# Fitting a minibinder to a lipocalin-like protein

The target, a lipocalin-like domain-containing protein from Pseudomonadota, presents a surface of strands and loops where hydrophobic side chains lie among charged ones. A 63-residue minibinder covers it with two helices.

Target sequence: MKTITILLSLFAAFATSTASAEVKLQDNSKLLGKWQVTHEALALDREKKPLHVTWEFQKDGTLITTGEDARSGIGEMTIPIKYSVADGVIKKQITPGREKYEDCAVVEMDDKNVILKCKFLYLFMTRK

Starting binder: NDENLTDEELVEKAKKAYKVYKAEYEKAQKLYKKTKSKKTKKAAGIDIYIYGHILTRILRALA

Here is the predicted structure of the unmutated complex.
């Protein structure tokens, strides 16, 4: 009985934190379609700020971004950019036609909800 | 990565990002005003929009 107890204690020590592990994407299949980007935050435990942005991931590697200009008086703009899934993360252009890319890691994902961590902000998305 | 940063480190990272994007925003504005090319003017206008949006989002996140 004493040997079993010791082994159980040792096994418990090996079950160390797997919490907050990134979801490593294999391809774009779970991203495809339209998403409402509803909120953003500097960190998961900070106040979430609302956004009015839509993302559409297309199979051909196009990400259609649609949102209102933050400056008043300018309406909604739709801007296609390139994206891919590589090394478990989303790699997307910052501006169209530029070789400047940003990585977005998947923090949490199910069929209807995704949390991304991009360069400096967490993005909260819901499937449309 | 960022899940292990302190609040102070996250704020500093965002402030550094703001400076970088502000420089890109101002470069795009200058190009937009100076260029005679319709193609370049359109591309610069899109850059102004995107970088302007990024700057606003950083300021809101820091607030």
């Amino acid at each position: 009985m004493k040997t079993i107890t010791i082994l159980l204690s040792l096994f418990a020590a090996f079950a160390t934190s797997t919490a907050s592990a990134e979801v490593k994407l294999q391809d774009n299949s779970k991203l495809l379609g339209k998403w409402q980007v509803t909120h953003e935050a500097l960190a998961l435990d900070r106040e979430k700020k609302p956004l009015h942005v839509t993302w559409e991931f297309q199979k051909d590697g196009t990400l259609i971004t649609t949102g209102e200009d933050a400056r008043s008086g300018i309406g909604e703009m739709t801007i296609p950019i390139k994206y891919s899934v590589a090394d478990g993360v989303i790699k997307k252009q910052i501006t169209p036609g530029r070789e400047k890319y940003e990585d977005c890691a998947v923090v949490e994902m199910d069929d209807k909800n995704v949390i991304l961590k991009c360069k400096f902000l967490y993005l909260f998305m819901t499937r449309k | 990565n960022d899940e292990n940063l302190t609040d102070e480190e996250l704020v500093e990272k965002a402030k550094k990002a703001y400076k970088v994007y502000k420089a890109e925003y101002e470069k795009a504005q200058k190009l937009y005003k100076k260029t005679k090319s319709k193609k370049t003017k359109k591309a610069a206008g899109i850059d102004i929009y995107i970088y302007g949006h990024i700057l606003t989002r950083i300021l809101r996140a820091l607030a």

All structures and binding outcomes here are computed, not measured. Each variant is made from the incumbent, the best design so far, and compared with it. Mutations are always in the binder and carry forward only when their variant becomes the incumbent.

## The middle of helix 2

Y49N replaces a tyrosine that lies against target D69, M77 and I79 and hydrogen-bonds to the G67 backbone. With the start as the point of comparison, the predicted binding outcome is a wash. The asparagine keeps target M77 and makes a backbone hydrogen bond to R71, perhaps offsetting the lost ring.

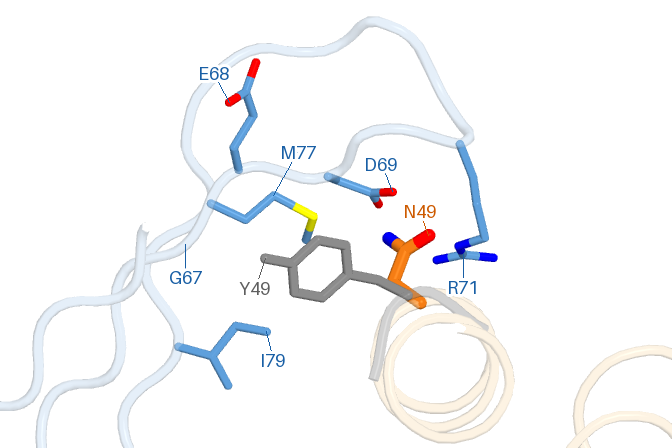
Y49N, with the old side chain gray, the new one orange, and target residues including G67, D69, R71 and M77 blue. Only one of the repeated predictions is pictured each time, with dashes for its possible hydrogen bonds; a bond that most other predictions lack is treated as absent in the text.

I54M changes an isoleucine that only grazes target I94 and F120. The computed binding outlook is likely negative. The variant cannot be placed reliably on the target, so its contacts offer no explanation.

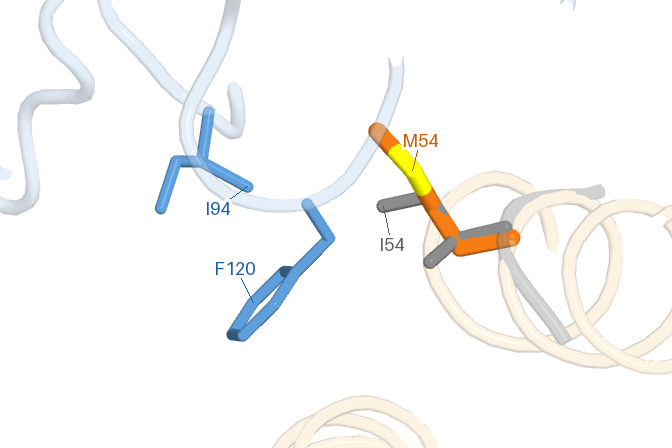
I54M beside target I94 and F120.

H53S swaps out a histidine in faint contact with target V53, E68 and R71. Set against the start, this variant is predicted to be a stronger binder, and it becomes the incumbent. The serine merely brushes target D69, so the benefit may come from removing bulk beside that loop.

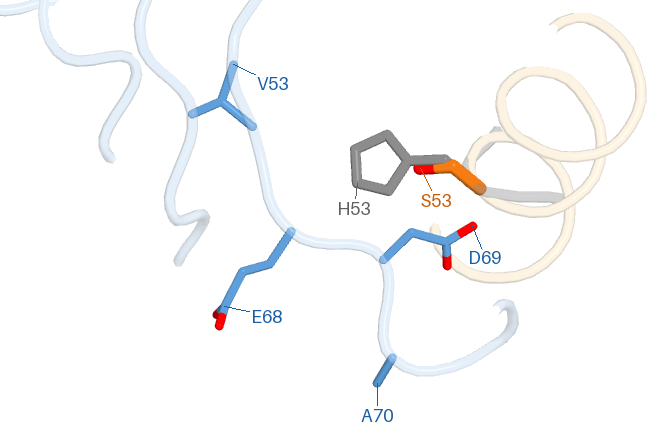
H53S with target V53, E68, D69 and A70.

## Helix 1 and the chain ends

D2L removes a loop aspartate that forms a salt bridge with target K117. The modelled outcome is no real change in binding. Leucine rests against target V107 and K117, plausibly trading the charge pair for packing of similar worth.

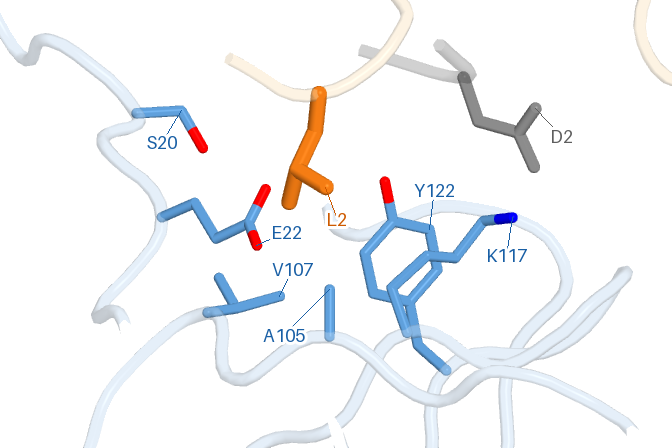
D2L near target V107 and K117, with the old binder laid onto the new pose.

K13Q and G52Y alter a lysine close to the like charge of target K117 and a helix 2 glycine that skims R71. Relative to the incumbent, predicted binding comes out even. The glutamine and tyrosine hardly reach target F120 and R71, respectively, although binder L10 now meets target A43. Easing the repulsion brings no evident benefit in this pairing.

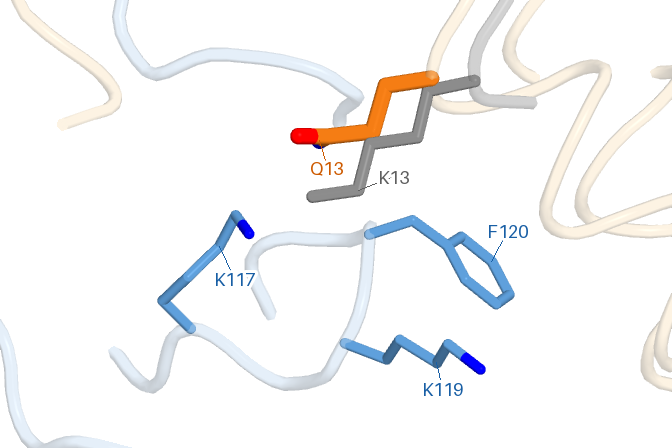
K13Q with target K117, K119 and F120.

V20E and A63Q change a helix 1 valine with no steady partner and the terminal alanine, which grazes target K49. The predicted binding outlook is likely positive, and both mutations join the incumbent. The glutamate forms a salt bridge with target K119, while the glutamine still only grazes K49. The bridge is the likelier cause, but neither mutation is tested alone.

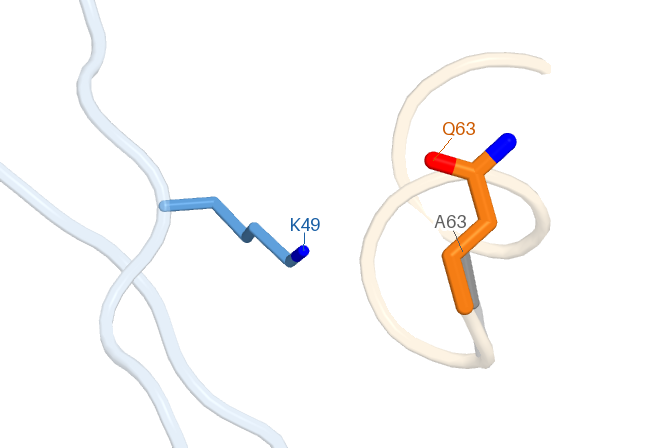
A63Q beside target K49.

## Helix 2 and the strand bearing target E40

R57K exchanges an arginine that both leans on target E40 and forms a salt bridge with it. This variant is expected to be a weaker binder than the incumbent. Lysine keeps the bridge and also touches target L121, so charge alone seems insufficient. Arginine's broad guanidinium group may offer better hydrogen-bonding geometry.

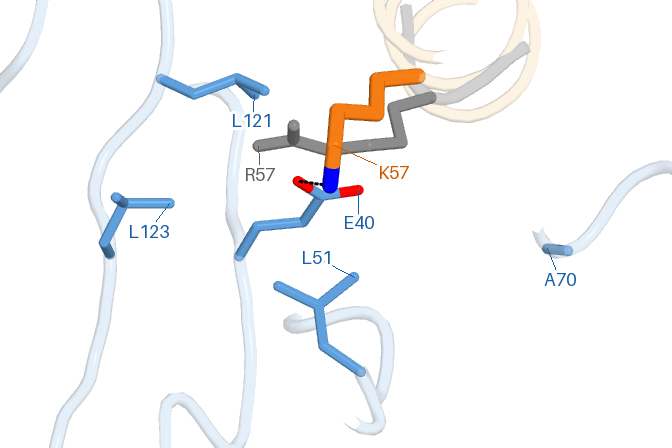
R57K with target E40, L51 and L121.

Y49F and R57N replace that arginine along with the tyrosine, which contacts target D69, I74, M77 and I79 and has backbone hydrogen bonds with G67 and R71. The computed outcome is a large loss of binding. Phenylalanine retains most of the packing but neither bond, while binder T56 gains a hydrogen bond to target R71. Asparagine touches target E40 without a salt bridge. Since position 49 tolerated a more drastic change, R57N is the stronger suspect.

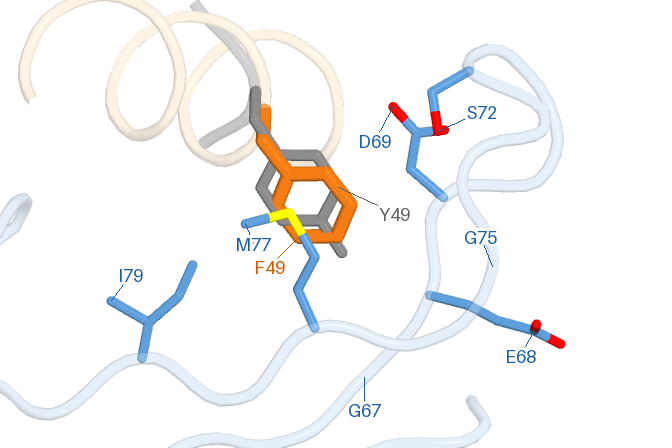
Y49F with target G67, D69, M77 and I79.

Q63L alters the terminal glutamine, which lightly touches target K49. Against the incumbent, the predicted binding result is a draw. Leucine makes equally slight contact, suggesting that this position contributes little.

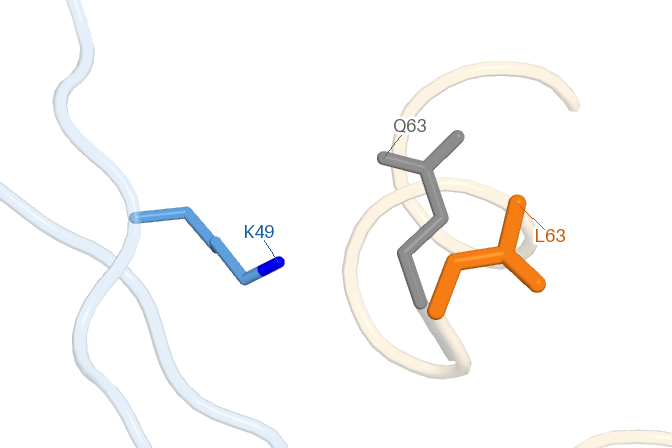
Q63L beside target K49.

R57A and R60I remove two arginines that pair with target E40, the second of which also contacts K49 and hydrogen-bonds to the P50 backbone. The modelled binding outlook is strongly negative. Alanine scarcely reaches target E40 and L121, isoleucine keeps only K49, and binder Y49 loses its backbone bond to target R71. Leaving the target glutamate without either partner probably explains much of the cost.

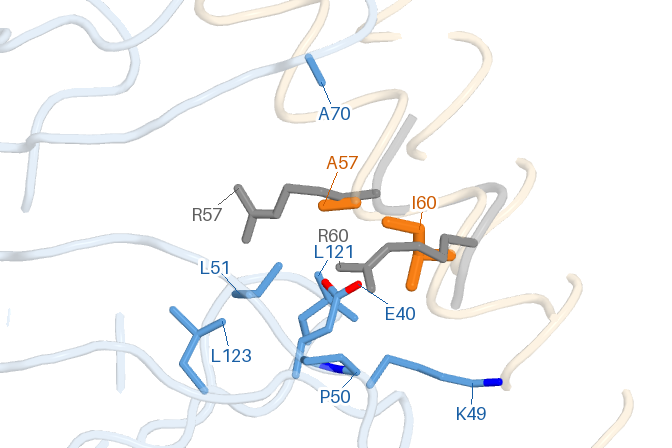
R57A and R60I with target E40, K49 and P50.

R57V changes only the first of those arginines bridging to target E40. The variant is predicted to be a far weaker binder than the incumbent. Valine still touches the glutamate but cannot pair with its charge, and binder R60 loses its own bridge as well. One mutation thus appears to unsettle a small charged network.

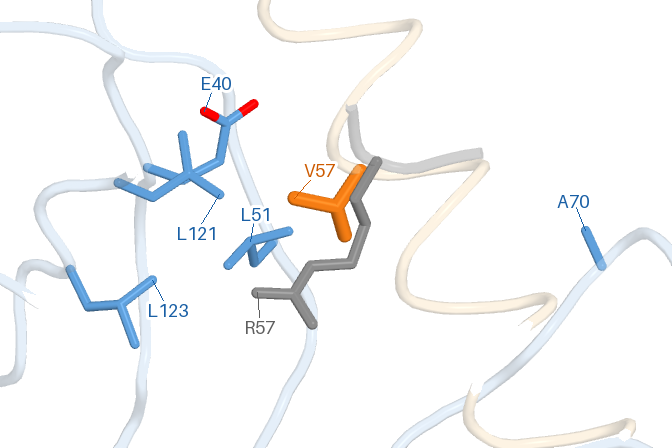
R57V with target E40, L51 and L121.

A61L enlarges an alanine that sits against target L42. The outcome is a predicted gain in binding, making this the new incumbent. Leucine reaches target E40, A41, L42 and K49. On helix 1, binder L10 now meets target A43, and binder K13 and A14 meet target F120. The larger side chain seems to fill spare room and help seat both helices.

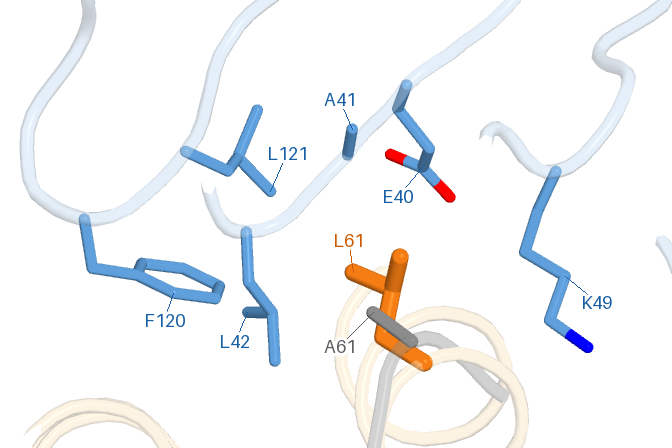
A61L among target E40, A41, L42 and K49.

## The loop around target R71

D2P and Y49R replace the aspartate that contacts target Y122 and pairs with K117, and the tyrosine lying on D69, I74, M77 and I79. Compared with the incumbent, computed binding is a wash. Proline touches target S20, L44 and Y122, while binder E3 takes over the bridge to target K117. Arginine pairs with target D69, bonds to the G75 backbone and keeps M77, but approaches the positive R71. These gains and costs may cancel.

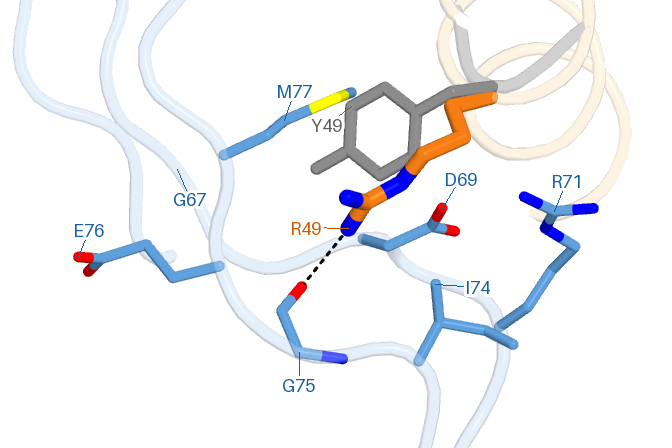
Y49R with target D69, R71, G75 and M77.

G52Y, now alone, puts a ring where glycine skims target R71. Its predicted binding outlook is likely neutral. The tyrosine rests on target S72, and binder S53 and T56 gain hydrogen bonds to target D69 and R71, respectively. Added contacts evidently need not improve a design.

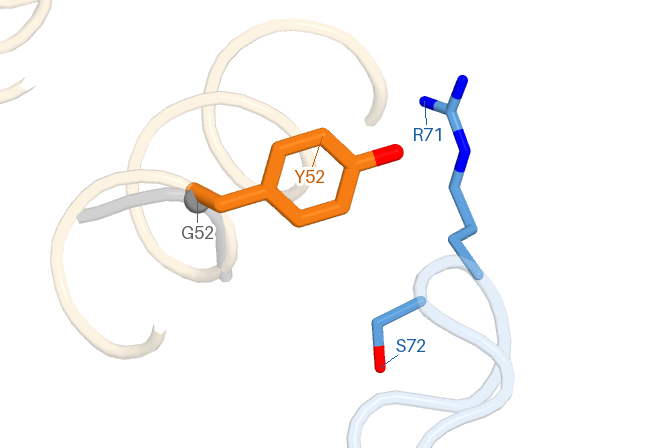
G52Y beside target R71 and S72.

## The patch around target F120

Y21W enlarges a helix 1 tyrosine nestled against target K119 and F120. Set against the incumbent, the variant is a weaker binder in the prediction. Tryptophan keeps target F120 but loses K119, even as binder L61 picks up target L121. The bigger ring may fit this loop less well.

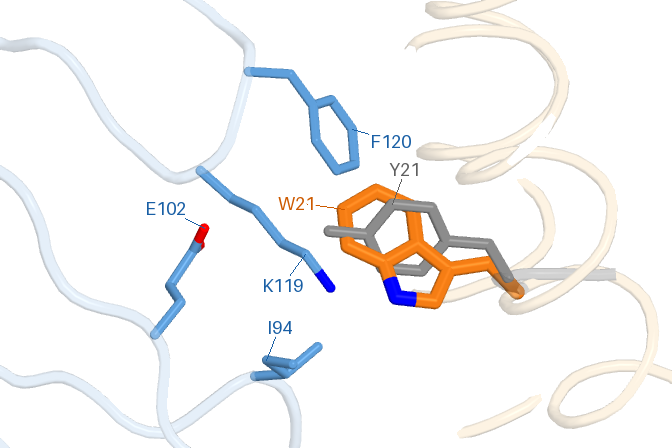
Y21W with target I94, K119 and F120.

Y21D and L61N replace the same tyrosine and the leucine covering target E40, A41, L42 and K49. The expected outcome is a loss of binding. Aspartate pairs with target K119 but leaves F120, while asparagine hydrogen-bonds to E40 and touches L42 and L121. Binder A14 and R57 also lose target F120 and L51, respectively. The polar bonds apparently fail to repay the lost packing, though the blame cannot be divided.

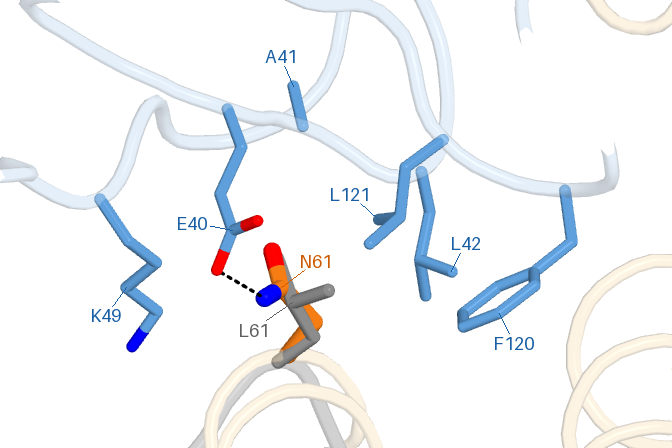
L61N with target E40, L42 and L121.

## Helix 2 between target T95 and D69

A44I and D47I change an alanine without steady contacts and an aspartate that hydrogen-bonds to target T95 and pairs with R98. The modelled binding outcome is level with the incumbent. Position 44 still finds no lasting partner, while binder I47 lies against target T95 and R98, suggesting that the polar bonds there are dispensable.

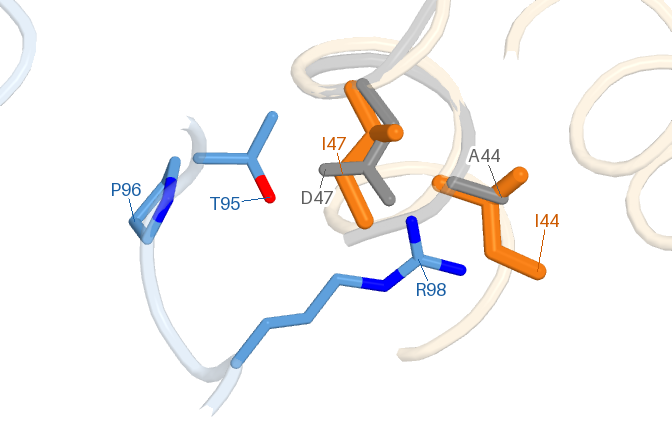
A44I and D47I with target T95, P96 and R98.

K13V and S53D alter the lysine resting on target F120 near K117, and the serine brushing D69 and R71. The computed binding outlook is likely neutral. Valine keeps target F120, while aspartate bonds to the A70 backbone but presses against the like-charged D69. Relief of one repulsion may be balanced by the arrival of another.

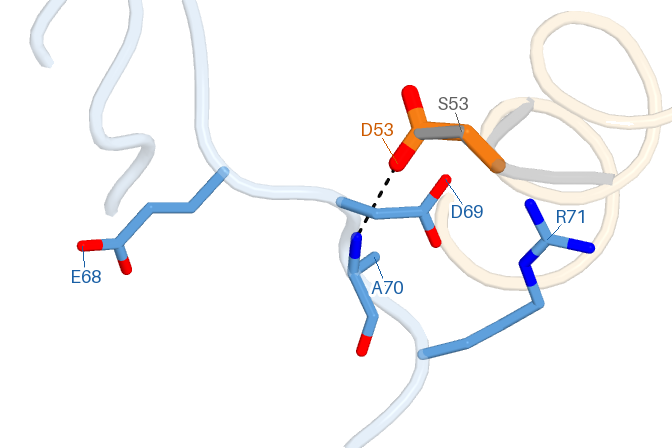
S53D with target D69, A70 and R71.

D7L and Y51Q replace a helix 1 aspartate paired with target R46 and a tyrosine lying on I94 and T95. This variant is predicted to bind more weakly than the incumbent. Leucine touches target R46 without the bridge, glutamine hardly reaches I94 and T95, and binder K13 and A14 come away from target F120. Either the lost charge pair or the lost ring could be responsible.

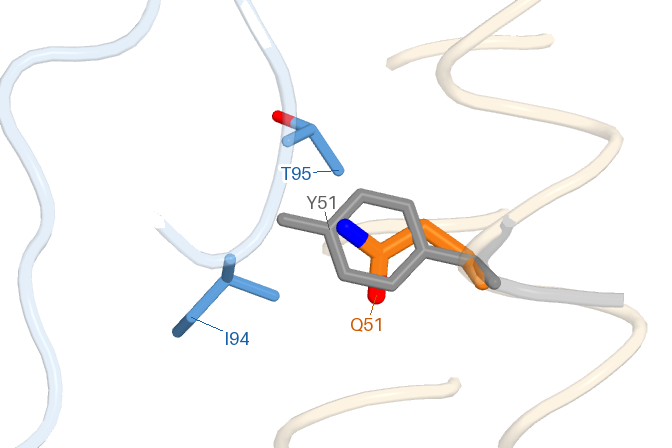
Y51Q beside target I94 and T95.

## The whole interface

The best design carries V20E, H53S, A61L and A63Q. It has a confidently modelled interface and is predicted to bind far better than the start.

Final binder: NDENLTDEELVEKAKKAYKEYKAEYEKAQKLYKKTKSKKTKKAAGIDIYIYGSILTRILRLLQ

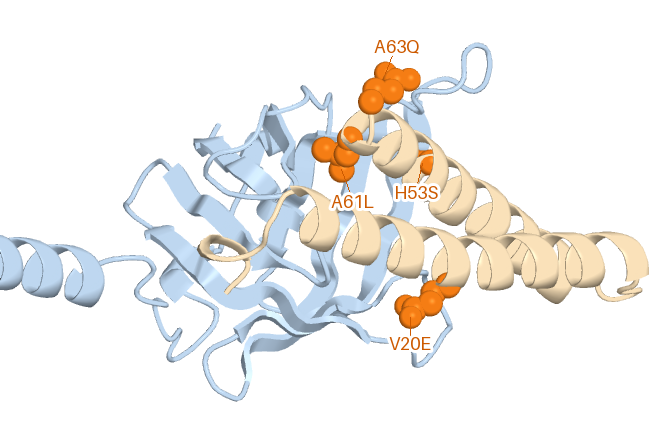
The final complex, with the target pale blue, the binder pale orange, and side chains that differ from the start as orange spheres.

On helix 2, the predictions favor arginine at 57, facing target E40, and leucine at 61, beside target L42. They prefer serine to histidine at 53 and isoleucine to methionine at 54. Binder I46, I50 and I58 supply further hydrophobic packing, although no variant tests them.

On helix 1, they favor tyrosine at 21, against target K119 and F120. Evidence from paired mutations also supports glutamate at 20 for target K119, and keeping aspartate at 7 for target R46 together with helix 2's tyrosine at 51 for target I94 and T95.

Binder positions 2, 13, 44, 47, 49, 52 and 63 appear more permissive. The changes to avoid are replacing arginine 57, even with lysine, enlarging tyrosine 21 to tryptophan, and probably trading the well-packed side chains at 21, 51 and 61 for smaller or more polar ones.